Substitutions in a nanobody against the ribonuclease P protein

Target, the ribonuclease P protein component from Actinomycetota: MIGRLGTRGDFDALRRHGQRARSGPLQLQFLASVSTPRSTRVGYAIGRSVGNAVIRNRTRRRLRSIMTDLSSSESLLPCGDYLIRVQPAASQATFTELKDWTQTMLSDLKARS

Starting nanobody: QVQLAESGGGLVQAGGSLRLSCAASGRNLNIEYEGWFRQAPGKERDFVAGIYVRTGSTYYADSVKGRFTITRDNYKNTLYLQMDSLKPEDTAVYYCKGAVYDESYNILIFVWGQGTLVTVSS

Here is the predicted structure of the unmutated complex.
Amino acid sequence: MIGRLGTRGDFDALRRHGQRARSGPLQLQFLASVSTPRSTRVGYAIGRSVGNAVIRNRTRRRLRSIMTDLSSSESLLPCGDYLIRVQPAASQATFTELKDWTQTMLSDLKARS
Amino acid sequence: QVQLAESGGGLVQAGGSLRLSCAASGRNLNIEYEGWFRQAPGKERDFVAGIYVRTGSTYYADSVKGRFTITRDNYKNTLYLQMDSLKPEDTAVYYCKGAVYDESYNILIFVWGQGTLVTVSS
Repeated sequence: MIGRLGTRGDFDALRRHGQRARSGPLQLQFLASVSTPRSTRVGYAIGRSVGNAVIRNRTRRRLRSIMTDLSSSESLLPCGDYLIRVQPAASQATFTELKDWTQTMLSDLKARS
Repeated sequence: QVQLAESGGGLVQAGGSLRLSCAASGRNLNIEYEGWFRQAPGKERDFVAGIYVRTGSTYYADSVKGRFTITRDNYKNTLYLQMDSLKPEDTAVYYCKGAVYDESYNILIFVWGQGTLVTVSS
């Protein structure tokens, strides 16, 4: 089940124009804000192939914690919309593996900006 | 829809102290993390200190450890930064940042305040 990023237009814009990075079973889409927003939004696309509701909610919760940790202990994330897509193997990964994959994707996006 | 407002900045002599405040307001104040960042002229915005709301766990940049103290009043939804033994290199605009989880949309939102200027004179 994919999380919303506000409106349907926000999701379509991210899909059409966003930058992409991949690491392990994770994929990240990012669309930088063209205006000067005061917030950044992070959504999660975790389909039913990843597991049942308990497994999907746990995976989402772990990725949410990871994004918070990385934004607090690393350089600023570029402002904009982020969507983290999750493949089934992520449900069996350790917290450290998820964090490393996420950090790799964020570093790749920052290097290209 | 969370809004953050910093206050307490000003001019202070080296060796002095200041206390910054960041008041959170708005609906659905499900704040999971708050932190302070600072930006000196011509430089990137750097992490200063952070606190996890549920656990109270705190983290500090190496450059401020032992001089700055982050605290939070969870009843008032107000974040504080006590800055002691201030140095000219601490001069910057200080920004409050929050990580807010919106359960209705399952999104994590990072919000920023407008900033408050701290000037430390030698």

The site took in a target helix carrying Arg60, Arg64, Thr68, Asp69, Ser71 and Ser72, a strand carrying Thr40 to Val42, and nearby loops. The nanobody's CDR1 and CDR2 faced the helix, while CDR3 touched it and paired with the strand. Residues were numbered sequentially along each chain, not by an antibody scheme. All structures and binding changes were computed, and none was measured in the lab.

Mutant 1. Y52F removed the hydroxyl from the binder's CDR2 Tyr52, which had rested on target Thr68 and hydrogen-bonded to Asp69. Carrying Y52F, the binder was predicted to attach far less firmly, and the starting design remained the running best. The mutant could not be placed reliably on the target. Since the ring was kept, the hydroxyl's bond to Asp69 was probably important.

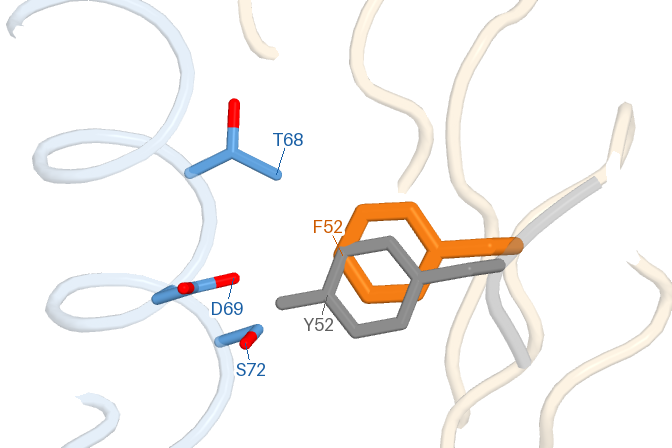
Y52F beside target Thr68, Asp69 and Ser72, with the old side chain gray, the new one orange and target residues blue. Only one of the repeated predictions is pictured each time, with dashes for its possible hydrogen bonds; the text follows the consensus of the predictions, so the two can differ.

Mutant 2. Y52I put a branched aliphatic side chain in place of the same tyrosine, the partner of target Thr68 and Asp69. The target was predicted to find this a much looser partner, and it was dropped. Ile52 only grazed target Ser72, apparently lacking both the reach and the donor that Asp69 needed.

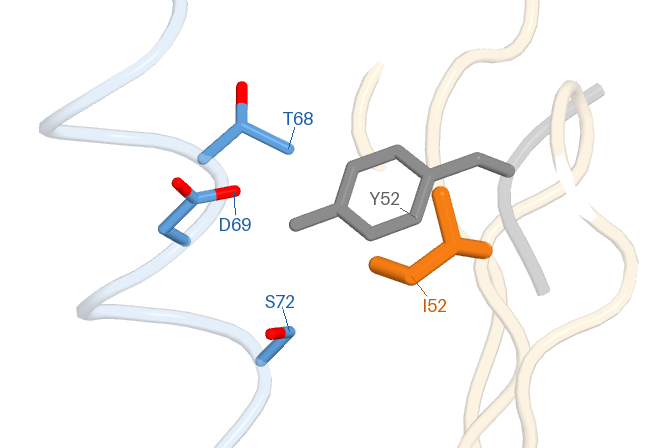
Y52I with target Thr68, Asp69 and Ser72.

Mutant 3. Y33R replaced the binder's CDR1 Tyr33, whose ring lay against target Thr68 and Ser72. Modelled binding was greatly diminished, so Tyr33 stayed. No dependable binding mode emerged. A flexible, charged chain was presumably a poor stand-in for a flat ring on this helix.

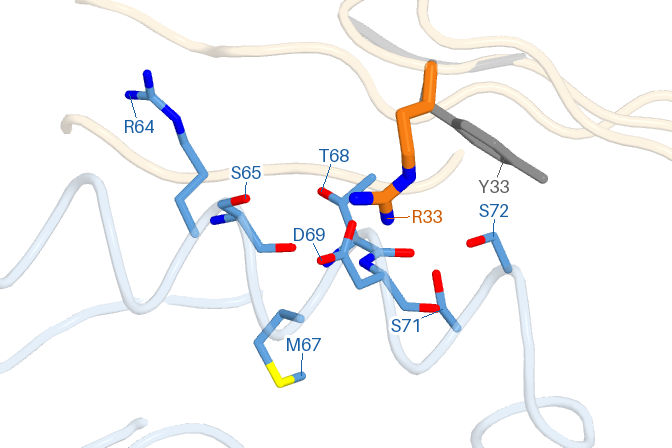
Y33R laid onto the earlier design's pose, with target Arg64, Thr68, Asp69 and Ser72 among the residues drawn.

Mutant 4. Y33L gave the same position, over target Thr68 and Ser72, a nonpolar side chain. The target was expected to be bound far worse than by the running best, and the mutant was set aside. Its placement was also uncertain, suggesting that hydrophobicity alone could not replace tyrosine's shape or hydroxyl.

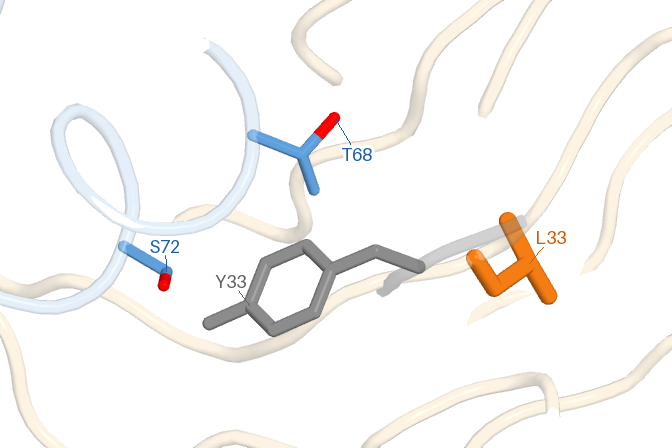
Y33L superimposed on the earlier design's pose, near target Thr68 and Ser72.

Mutant 5. F110W enlarged the binder's CDR3 Phe110, which made a backbone hydrogen bond to target Thr40 and packed against Thr40, Thr68, Ser71 and Leu77. The mutant lost a great deal of predicted affinity and was not kept. The model settled on no trustworthy arrangement, perhaps because the indole was too bulky for the space between strand and helix.

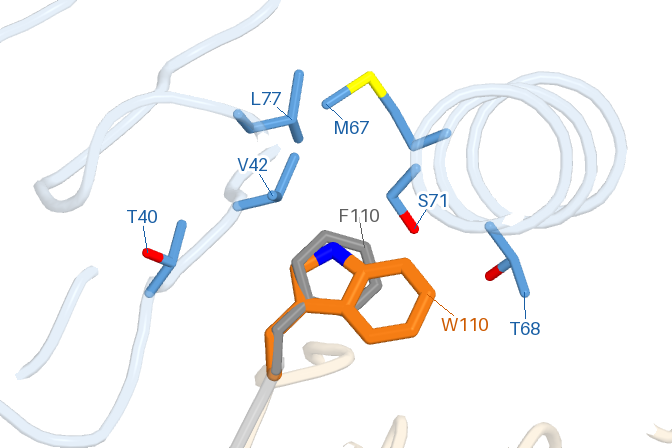
F110W laid onto the earlier design's pose, among target Thr40, Val42, Met67, Thr68, Ser71 and Leu77.

Mutant 6. A99T added a branch and a hydroxyl to CDR3 Ala99, which just brushed target Thr68. With A99T applied, the association was predicted to weaken, and alanine was retained. Thr99 touched Thr68 just as lightly, so the contacts did not explain the loss.

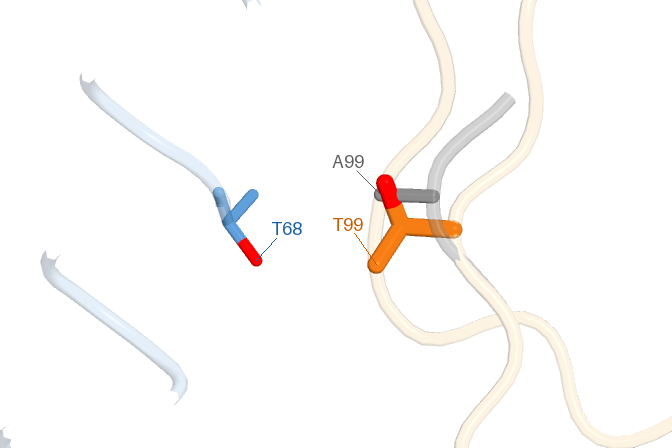
A99T next to target Thr68.

Mutant 7. F110L shrank the binder side chain that sat among target Thr40, Thr68, Ser71 and Leu77. Carrying F110L, the binder was predicted to attach more firmly, and it became the running best. Leu110 kept the backbone bond to Thr40 and the packing on Thr40 and Ser71, but no longer packed on Thr68 or Leu77. Binder Glu32 gained a hydrogen bond to Thr68, and framework Phe37 met target Ser73 and Ser75, while binder Phe47, Lys97 and Leu108 gave up contacts. Together with F110W, this suggested a tight space where a smaller side chain let the binder seat better.

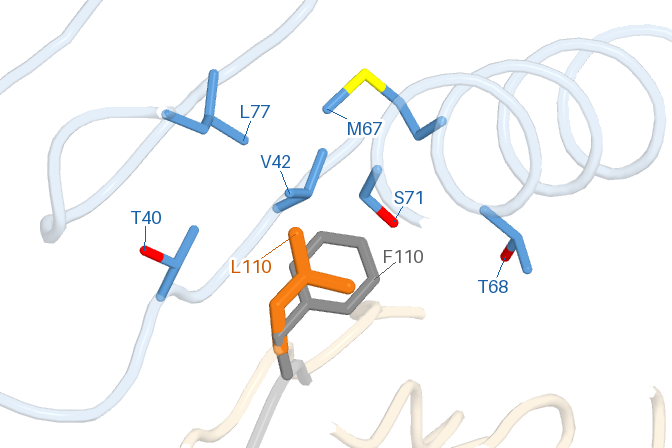
F110L among target Thr40, Val42, Met67, Thr68, Ser71 and Leu77.

Mutant 8. N106L replaced the polar CDR3 Asn106, which leaned on target Arg60. The target was predicted to find it an essentially unchanged partner, and the running best stood. Leu106 leaned on Arg60 too, so the contact seemed not to need the amide.

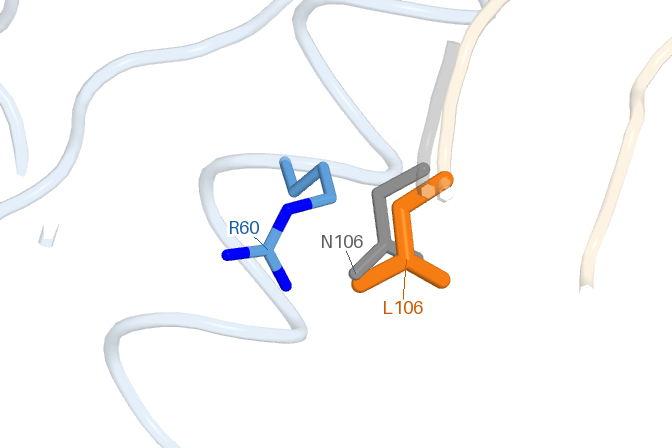
N106L against target Arg60.

Mutant 9. E32Y replaced CDR1 Glu32, which packed on target Arg64, formed a salt bridge with it and hydrogen-bonded to Thr68. Computed binding was sharply diminished, and the substitution was discarded. The complex could not be modelled with confidence. Losing the negative charge opposite Arg64 was a likely cause, though the added bulk may have contributed.

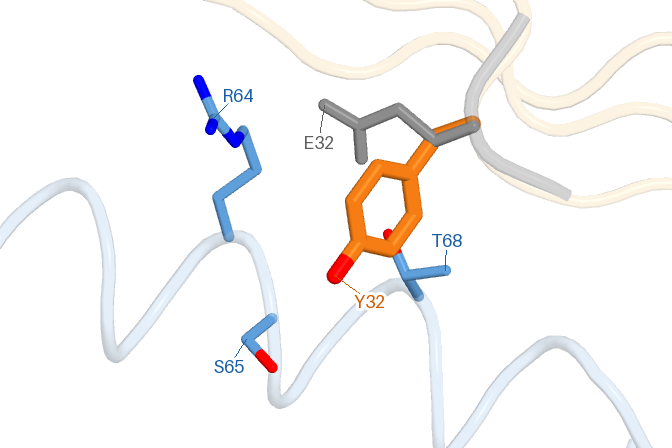
E32Y superimposed on the earlier design's pose, near target Arg64, Ser65 and Thr68.

Mutant 10. E32D shortened the binder's acid facing target Arg64 and Thr68 by one methylene. Following E32D, the target was expected to be bound better than by the running best, and the substitution was carried forward with F110L. Asp32 kept the salt bridge, although the packing on Arg64 and the bond to Thr68 were absent from this model, as was binder Ile107's contact with target Arg41. The contacts did not account for the gain, but a shorter acid may have paired with Arg64 at less cost in flexibility.

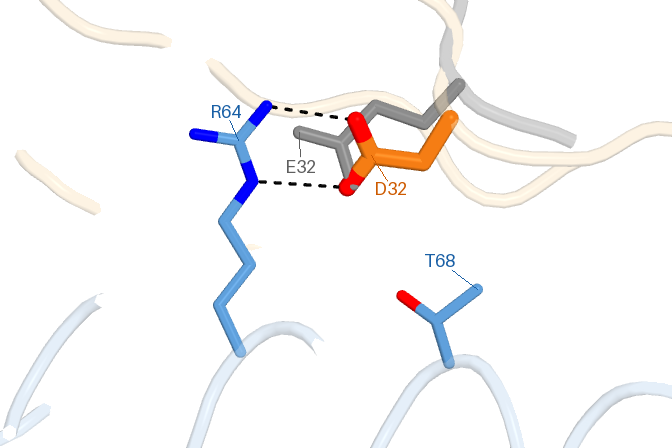
E32D with target Arg64 and Thr68.

Mutant 11. N106L was tried on the E32D/F110L background, where Asn106 still touched target Arg60. The mutant kept roughly the predicted affinity of the running best and was not adopted. Leu106 preserved that contact and binder Lys97 came to rest on target Ser71, evidently with little effect.

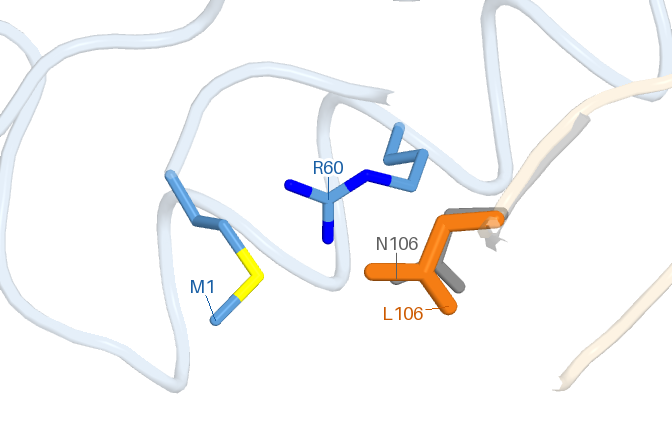
N106L near target Met1 and Arg60.

Mutant 12. Y52V replaced binder Tyr52, which now hydrogen-bonded to target Asp69 and Ser72. With Y52V applied, the association was predicted to weaken greatly, and tyrosine stayed. Val52 held no lasting contact with the target. All three replacements here lacked a hydroxyl, consistent with a need for a donor on a long side chain.

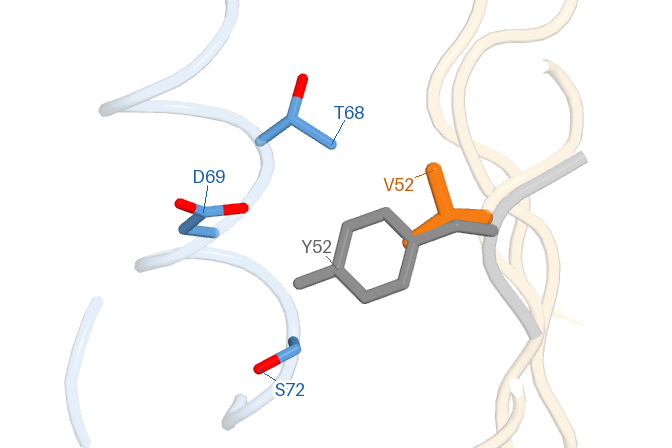
Y52V with target Thr68, Asp69 and Ser72.

Mutant 13. D32S/Y33K changed neighbors in CDR1: Asp32 had paired with target Arg64, and Tyr33 had covered Thr68 and Ser72 and hydrogen-bonded to the Ser72 backbone. Carrying both, the binder was predicted to attach far less firmly, and neither was kept. No reliable complex was obtained. Losing either the acid or the ring could have been enough, and their effects could not be separated.

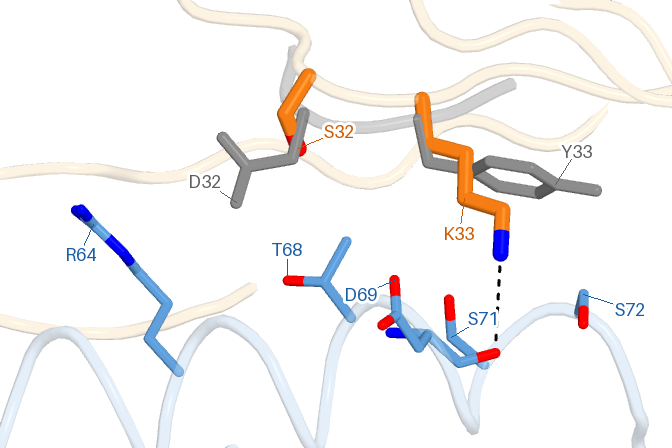
D32S/Y33K laid onto the earlier design's pose, near target Arg64, Thr68, Asp69, Ser71 and Ser72.

Mutant 14. S57K placed a positive charge at CDR2 Ser57, which had no persistent target contact. The target was predicted to find this about as tight a partner as before, so the running best was unchanged. Lys57 also stayed clear of the target, which probably explained the indifference.

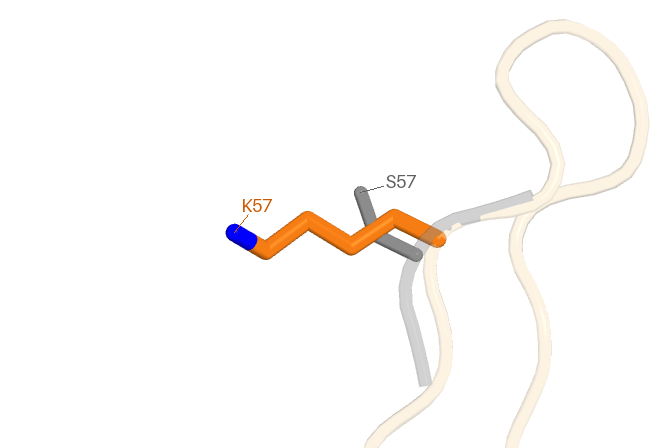
S57K, with no target residue close enough to be drawn.

Mutant 15. V100Y/N106L combined CDR3 substitutions at Val100, which made no regular target contact, and Asn106, which touched target Arg60. Modelled binding was enhanced, and the mutant became the running best. Leu106 packed on target Met1 as well as Arg60, the backbone of framework Trp112 gained a hydrogen bond to target Arg38, and binder Tyr33 left Thr68. Because N106L alone had been neutral, the gain seemed to need Tyr100, alone or with Leu106. Tyr100 had no stable target contact, so it may have acted by shaping CDR3.

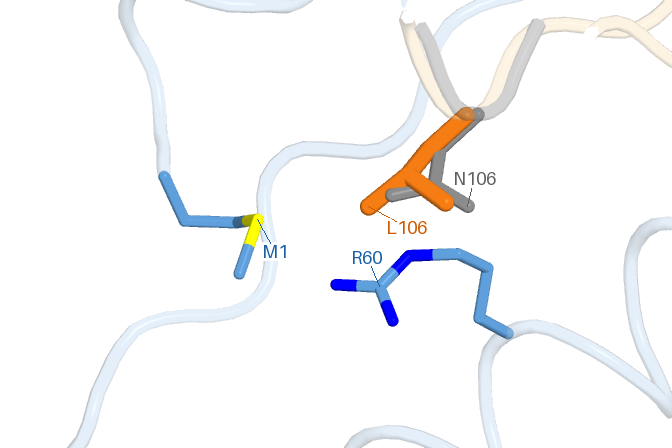
The N106L substitution of V100Y/N106L, with target Met1 and Arg60.

Mutant 16. I107F/V111F put rings at CDR3 Ile107, which packed on target Leu5, Arg41 and Val42, and Val111, which skimmed Arg38 and Ser39. The target was expected to be bound worse than by the running best, and both were dropped. Phe107 lay against target Ile2, Arg4 and Gly43 instead, and Phe111 packed on Arg38 and Ser39. Binder Phe37 and Ala99 also gained contacts. These may not have made up for isoleucine's fit on the strand, but neither substitution was tested alone.

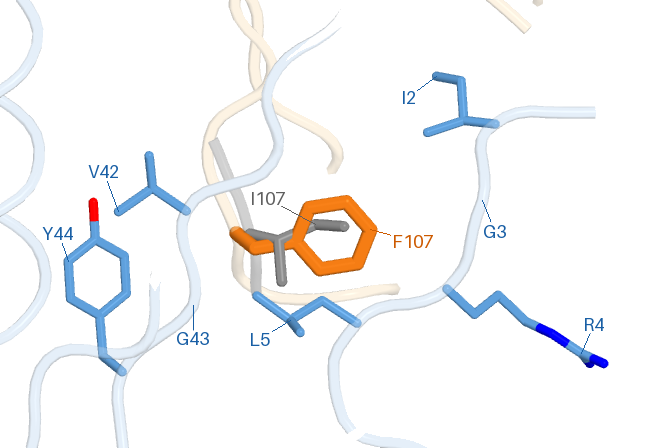
The I107F substitution of I107F/V111F, with target Ile2, Arg4, Leu5, Val42 and Gly43 among the residues drawn.

Mutant 17. Y33L/S104W replaced binder Tyr33, which packed on target Ser72 and bonded to its backbone, and CDR3 Ser104, whose backbone bonded to target Arg4. The mutant suffered a large loss of predicted affinity and was not kept. Its position on the target was unresolved. Y33L alone had been similarly damaging earlier, so little could be inferred about Trp104.

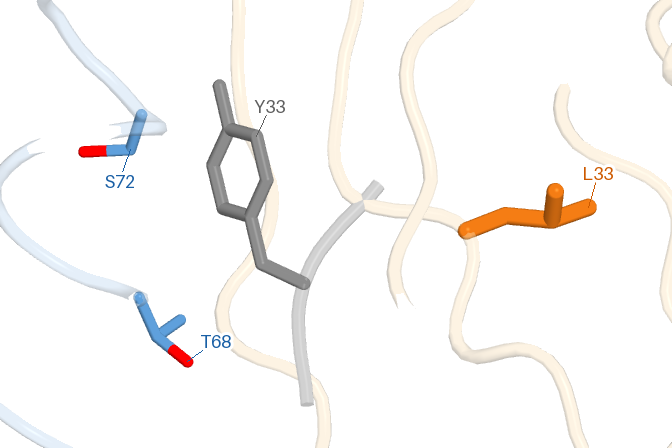
The Y33L substitution of Y33L/S104W, superimposed on the earlier design's pose near target Thr68 and Ser72.

Mutant 18. Y101I replaced CDR3 Tyr101, whose ring lay on target Arg64. With Y101I applied, the association was predicted to weaken, and Tyr101 was retained. Ile101 still touched Arg64 and binder Leu108 joined it, but the Asp32 salt bridge disappeared, as did Ile107's contact with target Leu5. The ring may have held Arg64 in place for the acid.

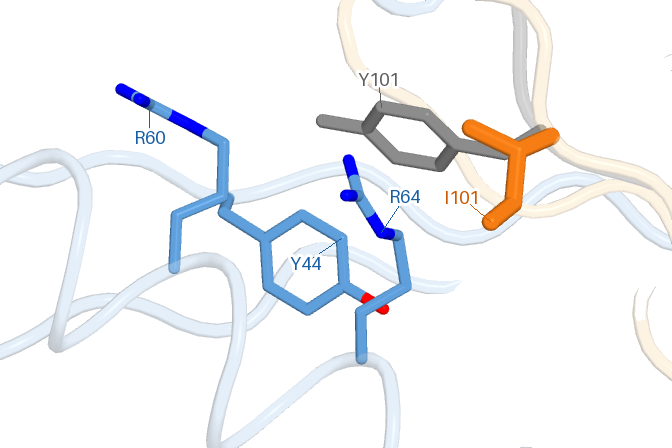
Y101I with target Tyr44, Arg60 and Arg64.

The best design overall was mutant 15, carrying E32D/V100Y/N106L/F110L. It was predicted to bind far better than the starting nanobody, with a confidently modelled interface.

Final nanobody: QVQLAESGGGLVQAGGSLRLSCAASGRNLNIDYEGWFRQAPGKERDFVAGIYVRTGSTYYADSVKGRFTITRDNYKNTLYLQMDSLKPEDTAVYYCKGAYYDESYLILILVWGQGTLVTVSS

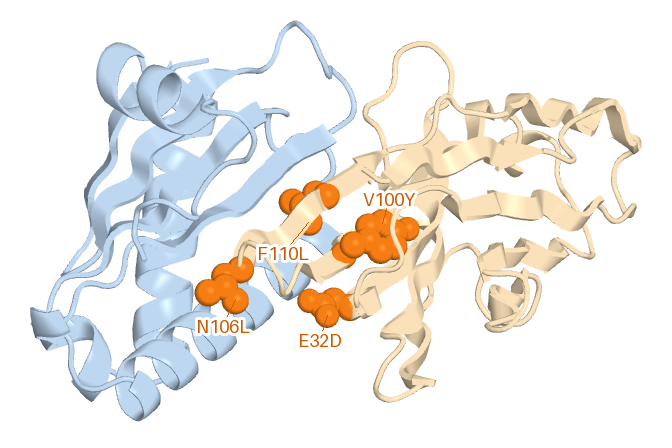
The whole final complex, with the target pale blue, the binder pale orange and the side chains that differ from the start as orange spheres.

Along the target helix, the predictions favored an acid at binder position 32, aspartate over glutamate, pairing with Arg64 and, in the final model, bonding to Thr68. They favored tyrosines at 101 against Arg64, at 33 against Ser72, and at 52 for hydrogen bonds to Asp69 and Ser72. Binder Arg54 remained near the like-charged Arg64, a possible liability that went untested.

Along the strand and adjoining loop, the favored design paired the backbones of binder Leu108, Leu110 and Trp112 with target Val42, Thr40 and Arg38. Medium aliphatic side chains at 107, 108 and 110 supplied the packing. Position 106 accepted asparagine or leucine, with Tyr100/Leu106 preferred as a pair, and position 57 tolerated lysine. The predictions argued against removing the acid at 32, replacing the tyrosines at 33, 52 or 101, adding bulk at 99 or 110, and placing phenylalanines at 107 and 111 together.